# Editing a nanobody against a META domain-containing protein

Target, a META domain-containing protein from Acetobacteraceae: MRRWLLAGLVLSATGCATQASYQRHVDGFIGQDATRLYLGWGAPMRMAPLPGGGLAVSFLSNVLASPGFGWRGCETTFILDQDGIVRLASFHGNNCLL

Starting nanobody, numbered sequentially along the chain: QVQLQESGGGLVQAGGSLRLSCAVSGSISSIYVLDWYRQAPGKQRELVASLWINGIRLYADSVKGRFTITRDNAKNTVYLQMNSLKPEDTAVYYCHAFAPASPDSDLLSSYWGQGTQVTVSS

Folding the sequences together gives this model.
């Protein structure tokens, strides 16, 4: 119980600061065009056309495999409108770091 | 699986023009990103032009206004029109694509052609 709570507090505090910093970084691409994504993020992991001519583009980063911790990584997804402008940035994963 | 074959390279005088072609096996309309890269001797391979499935076109600063990427879906071919060529454009040019690894996958794989030599003499 106490070890679980201490581990939770440490992960939560570290995770909140790291997530806030990462969110600010990826939000910096909102309003930018697809050129910034390709030049800055490189090879897309997946892409999906959206209704209305938009595009979802995902990038994988910070991939680590570690004994005892399992897979680590970060998937960042940008939503482009029909003109190729980034309108939304989101992420998920357990290793979203700058 | 996607296969790419470049053609149209050769020797051209500075100020001249050349059009590269990249023949695509399978449907070009299912390819998400089509690129031209180039690599000069002793240099890293660099992106020259890119065409995305939604119509976005990207160009390296060194070629903007001189090079144009287009595609012809009926011929399953992507083109690089190169105008006002300079000796520094001398390189091996590679066609590249991002496309799904299989029909069931949303993960993209990278596919490369074998390259075509472009030599621009002064």
């Amino acid at each position: 119980m106490r070890r679980w709570l201490l581990a939770g507090l440490v992960l939560s505090a570290t995770g909140c600061a790291t997530q806030a910093s990462y969110q600010r970084h990826v939000d910096g691409f909102i309003g930018q065009d697809a050129t910034r994504l390709y030049l800055g993020w490189g090879a897309p992991m997946r892409m999906a056309p959206l209704p209305g001519g938009g595009l979802a583009v995902s990038f994988l980063s910070n991939v680590l495999a570690s004994p005892g911790f399992g897979w680590r990584g970060c998937e960042t997804t940008f939503i482009l409108d029909q003109d190729g402008i980034v309108r939304l940035a989101s992420f998920h994963g357990n290793n979203c770091l700058l | 699986q996607v296969q790419l074959q470049e053609s149209g390279g050769g020797l051209v005088q500075a100020g001249g023009s050349l059009r590269l072609s990249c023949a695509v096996s399978g449907s070009i309309s299912s390819i998400y990103v089509l690129d031209w890269y180039r690599q000069a001797p002793g240099k890293q391979r660099e992106l020259v032009a890119s065409l995305w499935i939604n119509g976005i076109r990207l160009y390296a600063d060194s070629v903007k206004g001189r090079f144009t990427i287009t595609r012809d879906n009926a011929k399953n071919t992507v083109y690089l029109q190169m105008n006002s060529l300079k000796p520094e454009d001398t390189a091996v040019y590679y066609c590249h694509a991002f496309a799904p690894a299989s029909p069931d996958s949303d993960l993209l794989s990278s596919y490369w052609g074998q390259g075509t030599q472009v030599t621009v003499s002064s």

All structures and binding effects here are model predictions, and experiments might show something different.

## Trial 1: Y32S and F98L

The binder's Tyr32, in CDR1, rests against target Met47 and Pro49, while Phe98, in CDR3, touches target Tyr38, Ala43 and Pro44. Replacing both rings is predicted to stabilize the complex, and the variant becomes the parent sequence.

Ser32 keeps only target Met47 and Leu98 only Ala43, while binder Val33 gains target Tyr38. Smaller side chains may let the surfaces settle together, though neither edit can be credited alone.

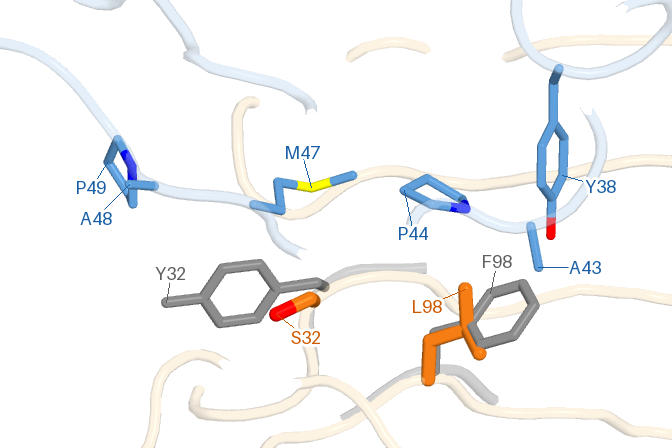
F98L and Y32S, with old side chains in gray, new ones in orange, and target residues including Tyr38, Ala43 and Met47 in blue. Each close-up shows one of several predicted models, with close polar atoms joined by dashes; the text follows the consensus of the predictions, so the two can differ.

## Trial 2: I56N and D106I

Binder Ile56, in CDR2, touches target Gly84, and Asp106, in CDR3, forms a salt bridge with target Arg46. The edits are predicted to be severely damaging and are dropped.

No reliable binding arrangement emerges. Isoleucine cannot pair with arginine's charge, and asparagine offers less nonpolar surface, so either could contribute.

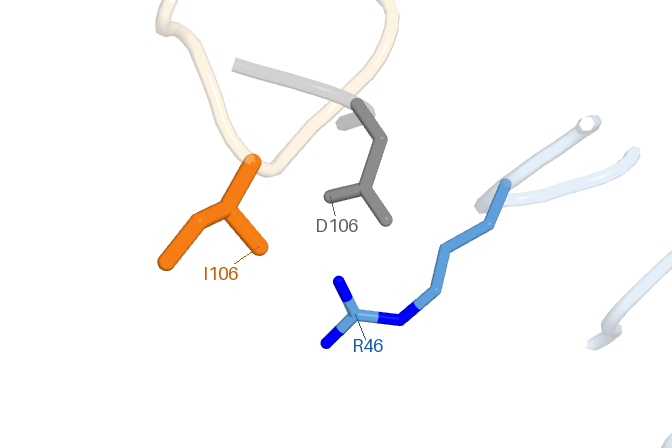
D106I beside target Arg46, overlaid on the parent's pose.

## Trial 3: L58E and Y59P

In the binder's CDR2, Leu58 lies against the target's helical Ala34, Thr35 and Tyr38, and Tyr59 grazes Thr35. This pair is predicted to destabilize the complex greatly, so the parent sequence stands.

The variant cannot be placed with confidence. Glutamate may bury a charge against the helix, while proline, which lacks a backbone amide hydrogen, may disturb the binder's fold.

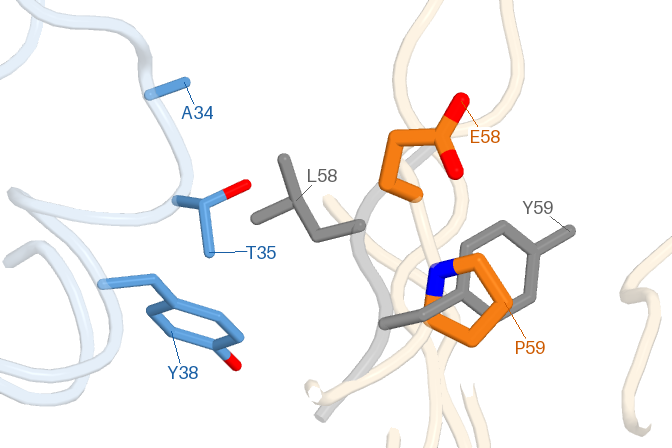
L58E and Y59P on the parent's pose, near target Ala34, Thr35 and Tyr38.

## Trial 4: I53T, L98Y and L107G

Binder Ile53 brushes target Met47, Pro49 and Leu55. Binder Leu98 meets target Ala43, and Leu107 covers target Met45 and Arg46. The combination is predicted to be strongly deleterious and is discarded.

Its contacts are uncertain. Tyrosine may crowd position 98, while threonine and glycine remove nonpolar surface and glycine may also loosen CDR3.

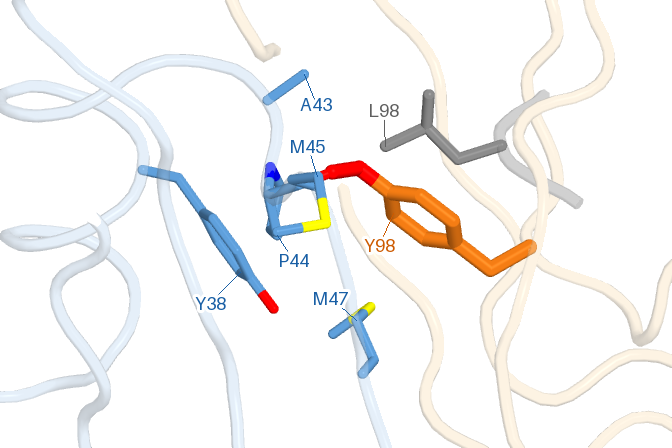
L98Y with target Tyr38, Ala43 and Pro44.

## Trial 5: L58F, L107Y and L108V

Binder Leu58 contacts the target helix, and Leu107 the strand residues Met45 and Arg46. Binder Leu108 touches target Pro44, Met45 and Arg46, with a backbone-to-backbone hydrogen bond to Met45. Replacing these leucines is predicted to be highly damaging, so they stay.

Phe58 retains only target Thr35, Tyr107 keeps leucine's partners, and Val108 holds Met45 but trades Pro44 and Arg46 for Met47. Binder Asp106 adds a backbone hydrogen bond to target Met47, which apparently cannot offset poorer side-chain fit.

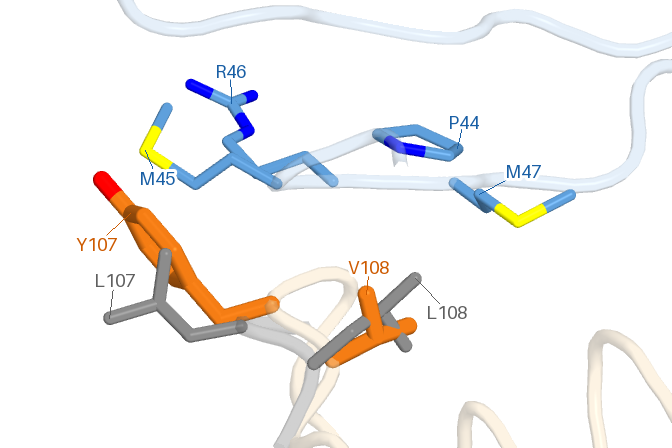
L108V and L107Y along target Pro44 through Met47.

## Trial 6: L98Q and L108F

Binder Leu98 sits on target Ala43, and Leu108 runs along target Pro44 through Arg46. The edits are predicted to destabilize the complex sharply, and neither is kept.

The model finds no dependable pose. Glutamine's amide may lack a partner beside alanine, or phenylalanine may be too bulky where the backbones pair.

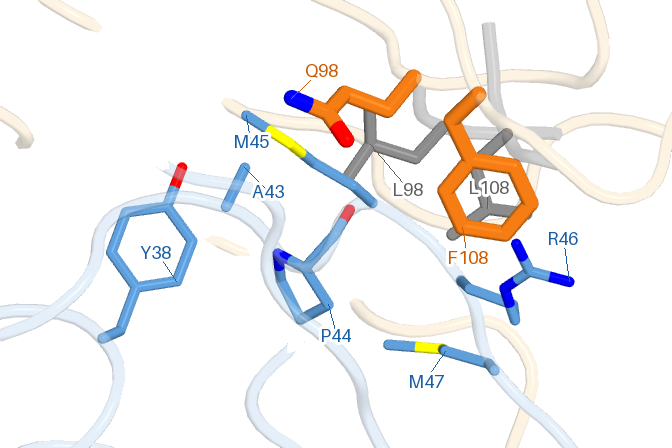
L108F and L98Q near target Tyr38 and Ala43 through Met47.

## Trial 7: S32H and I56L

Binder Ser32 touches target Met47, and Ile56 touches Gly84 in a target loop. The pair is predicted to be advantageous, and both edits enter the parent sequence.

His32 stays on target Met47, while Leu56 reaches Asp83 as well as Gly84. Elsewhere, binder Leu58 loses target Tyr38 and Leu108 loses target Pro44. Leucine branches farther from the backbone than isoleucine and may fit the loop better, although histidine could also contribute.

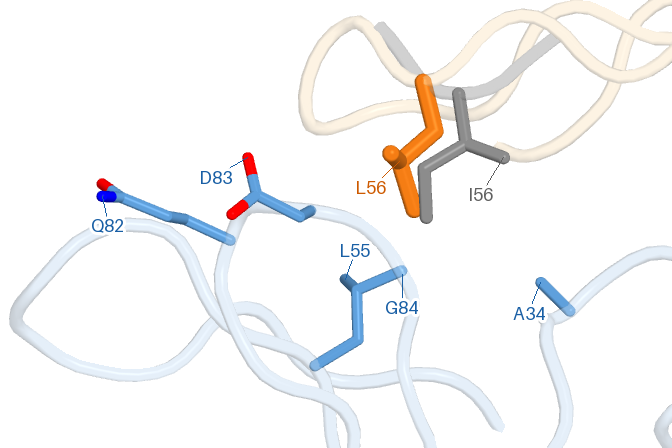
I56L near target Leu55, Asp83 and Gly84.

## Trial 8: H32N and L108R

Binder His32 contacts target Met47, and Leu108 lies along target Met45 and Arg46. These edits are predicted to be severely deleterious and are set aside.

The binding geometry is unresolved. Placing arginine beside target Arg46 plausibly causes charge repulsion, though asparagine's effect cannot be separated out.

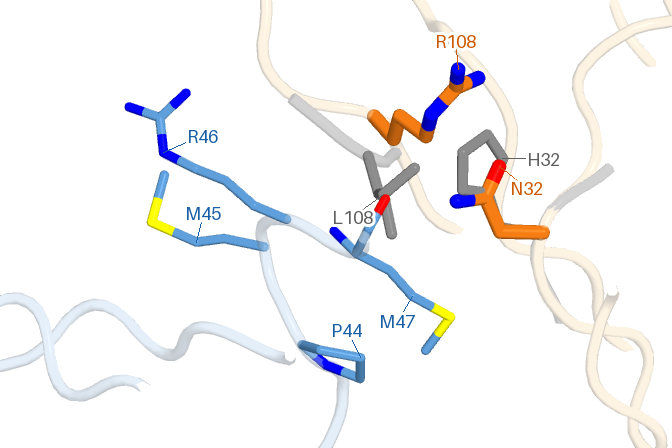
L108R and H32N overlaid on the parent's pose, with target Met45, Arg46 and Met47.

## Trial 9: D35N and L56E

Binder Asp35 hydrogen-bonds to target Tyr38, and Leu56 leans on target Asp83 and Gly84. The variant is predicted to destabilize the complex greatly, leaving the parent sequence unchanged.

No trustworthy pose results. Glu56 may be repelled by target Asp83, and neutral asparagine may accept the tyrosine's hydrogen bond less strongly than aspartate.

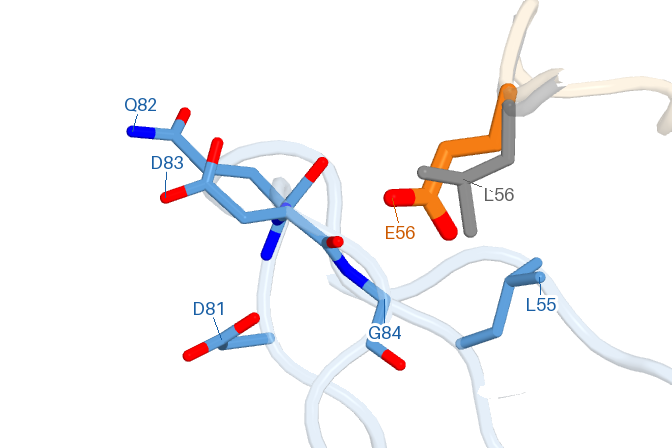
L56E on the parent's pose, beside target Asp81 through Gly84.

## Trial 10: I28L, L98M and L107I

Binder Ile28 has no persistent target contact. In the current parent sequence, Leu98 touches target Ala43 and Pro44, and Leu107 touches target Met45 and Arg46. The edits are predicted to be beneficial, and all are carried forward.

Met98 and Ile107 keep the same partners, and Leu28 still has none. However, binder Ile53 gains target Pro49 and Leu58 regains target Tyr38, suggesting that subtle changes of shape improve seating across the interface.

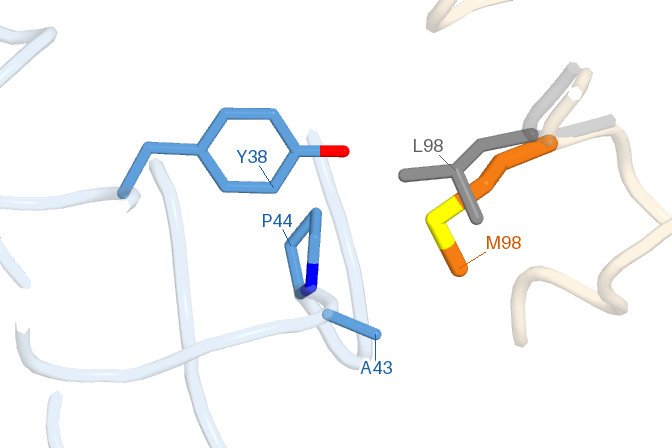
L98M among target Tyr38, Ala43 and Pro44.

## Trial 11: H32Y, D106P and S110A

Binder His32 meets target Met47, Asp106 pairs with target Arg46, and Ser110 makes no lasting contact. This set is predicted to be highly damaging and is not adopted.

Tyr32 adds target Pro49, Pro106 makes a backbone hydrogen bond to target Met47, and binder Tyr37 bonds to target Tyr38. The salt bridge disappears, however, as does binder Ile53's packing on target Met47 and Pro49. These losses probably outweigh the gains.

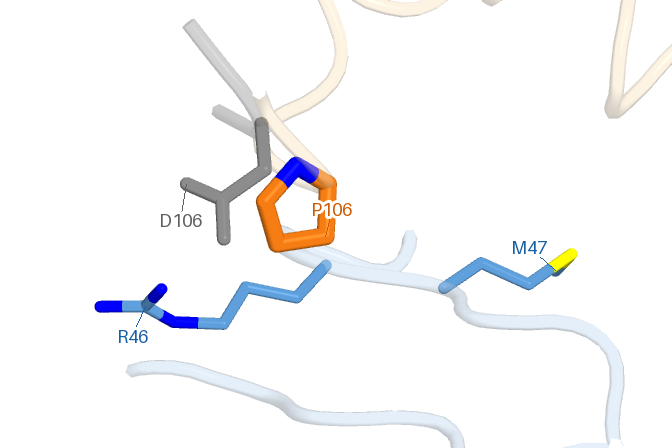
D106P beside target Arg46 and Met47.

## Trial 12: H32Y, M98F and I107L

These edits restore starting residues. Binder His32 touches target Met47, Met98 touches target Ala43 and Pro44, and Ile107 touches target Met45 and Arg46. The reversal is predicted to be deleterious and is dropped.

Those contacts survive, and Phe98 adds target Tyr38, but binder Ile53 loses target Met47 and Leu58 loses target Thr35. The larger rings may gain local contact at the expense of CDR2's fit.

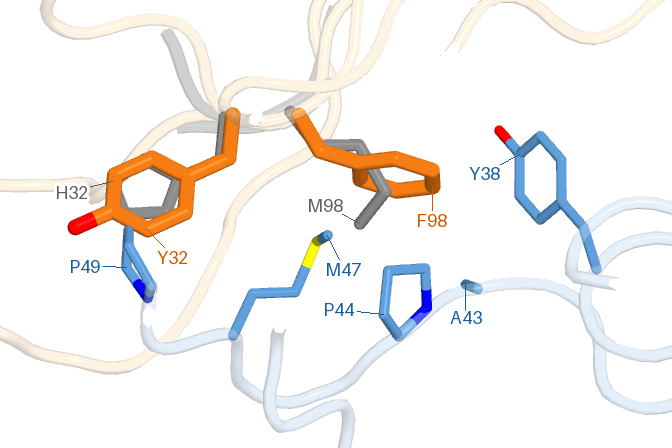
M98F and H32Y with target Tyr38, Ala43, Pro44 and Met47.

## Trial 13: L56I and I107L

Binder Leu56 spans target Asp83 and Gly84, while Ile107 spans target Met45 and Arg46. Exchanging these isomers is predicted to destabilize the complex strongly, so the parent sequence is retained.

Ile56 loses target Asp83, and Leu107 loses Arg46. Since size and hydrophobicity hardly change, branching probably matters. The milder penalty in trial 12, which shares I107L, hints at position 56 without isolating it.

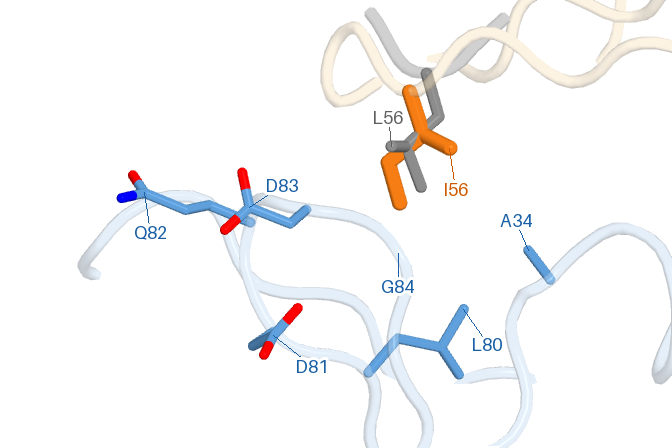
L56I near target Ala34, Asp83 and Gly84.

## Trial 14: L56F, Y59H and L108G

Binder Leu56 contacts target Asp83 and Gly84, Tyr59 skims target Thr35, and Leu108 holds target Met45 and Arg46. The edits are predicted to be severely damaging and are discarded.

Phe56 trades target Asp83 for Leu55, and His59 remains peripheral. Gly108 scarcely reaches target Met45 and loses the backbone hydrogen bond, while CDR1 contacts shift. Leucine's side chain may help hold the backbone in position for pairing.

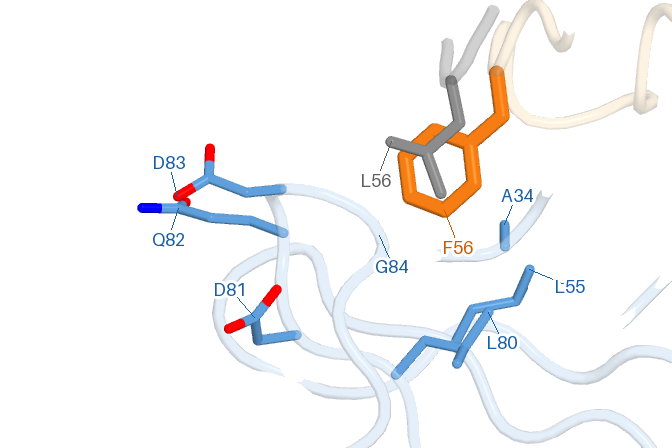
L56F with target Leu55, Asp83 and Gly84.

## Trial 15: V33I and L108Y

Binder Val33 rests on target Met47, and Leu108 on neighboring Met45 and Arg46. Enlarging both is predicted to be strongly deleterious, and neither edit survives.

The pose is too uncertain to assign contacts. As with phenylalanine earlier, a ring at position 108 may obstruct the approach to the target strand.

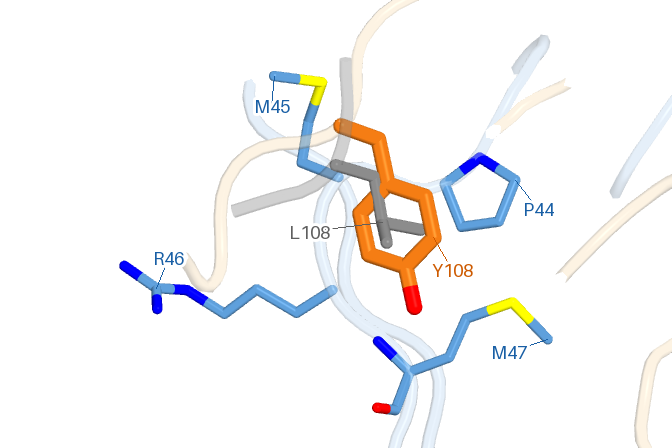
L108Y alongside target Pro44 through Met47.

## Trial 16: V33I and L58I

Binder Val33 touches target Met47, and Leu58 covers target Ala34, Thr35 and Tyr38. The pair is predicted to destabilize the complex and is not kept.

Ile58 preserves the helix contacts, while Ile33 adds target Pro44 and binder Met98 loses it. The two side chains may compete for space, but the contacts do not clearly explain the result.

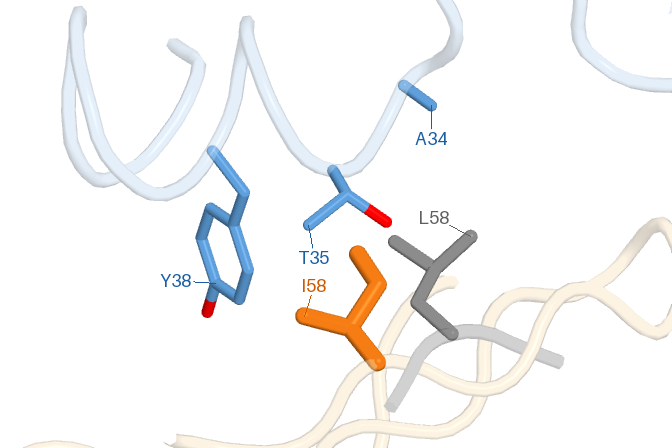
L58I against target Ala34, Thr35 and Tyr38.

## Trial 17: V33P and D35F

In the binder's CDR1, Val33 contacts target Met47 and Asp35 hydrogen-bonds to target Tyr38. These edits are predicted to be highly damaging, and the parent sequence stands.

No convincing arrangement is found. Phenylalanine cannot replace the hydrogen bond and may crowd the tyrosine, while proline may distort the backbone.

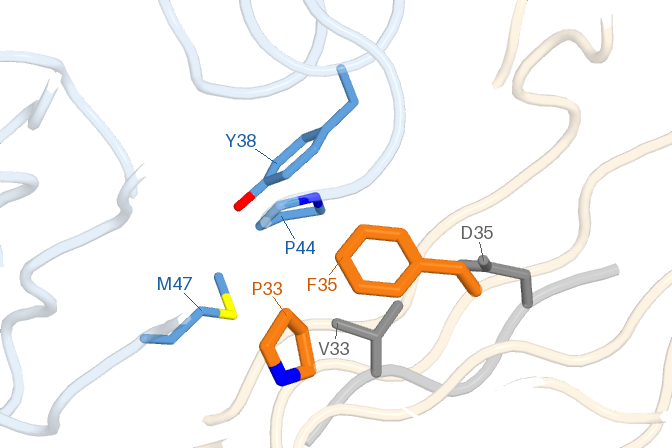
D35F and V33P near target Tyr38, Pro44 and Met47.

## Trial 18: I53Q, N54F and D106Q

Binder Ile53 lies on target Met47 and Pro49. Binder Asn54 touches target Leu55 and hydrogen-bonds to the target's Gly53 backbone, and Asp106 pairs with target Arg46. The combination is predicted to be deleterious and is dropped.

Gln53 keeps only target Met47, Phe54 covers Met47, Pro49 and Leu55, and Gln106 moves to target Leu60 and Trp71. The new contacts apparently do not repay the loss of Asn54's hydrogen bond and the salt bridge.

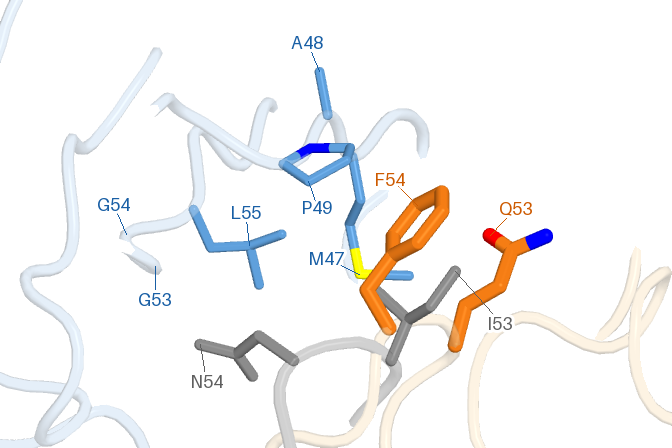
N54F and I53Q with target Met47, Pro49, Gly53 and Leu55.

## The final design

The best design comes from trial 10 and carries I28L, Y32H, I56L, F98M and L107I. Together, these edits are predicted to stabilize the complex greatly relative to the start.

Final sequence: QVQLQESGGGLVQAGGSLRLSCAVSGSLSSIHVLDWYRQAPGKQRELVASLWINGLRLYADSVKGRFTITRDNAKNTVYLQMNSLKPEDTAVYYCHAMAPASPDSDILSSYWGQGTQVTVSS

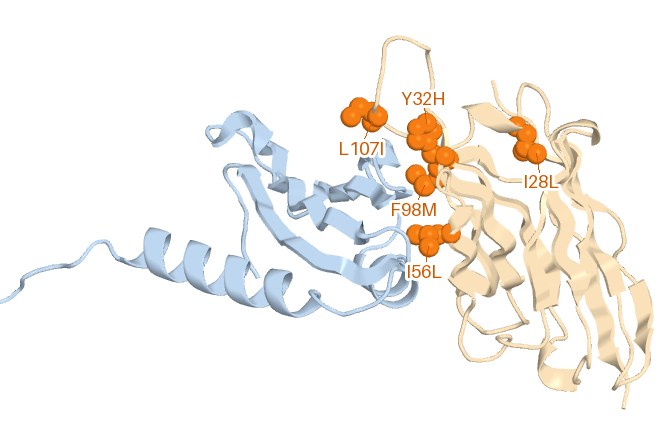
The whole final complex, with the target pale blue, the binder pale orange, and side chains that differ from the start as orange spheres.

## What this target wants from a binder

The predictions favor closely fitted nonpolar side chains supported by a few polar links. Target Tyr38 is surrounded by binder Leu47, Ser50, Trp52 and Leu58, and hydrogen-bonds to Asp35. Target Met47 is covered by binder His32, Val33, Trp52 and Ile53. Binder positions 47, 50 and 52 are never edited, so their importance rests on modelled contacts alone.

Along the target strand, the favored binder residues are Asp106 for the salt bridge to Arg46, Ile107 for packing, and Leu108 for packing and backbone pairing with Met45. The target loops favor flexible, nonpolar Met98 against Ala43 and Pro44, Leu56 against Asp83 and Gly84, and polar Asn54 beside Gly53.

Because edits come in groups, each individual preference is an inference. With that caution, the predictions argue against polar or acidic replacements at binder position 56, charge or altered shape at 58, aromatic rings at 98 and 108, glycine at 107 or 108, arginine at 108, and giving up either Asp35 or Asp106. They favor preserving the fit of the whole interface over adding contacts at any one position.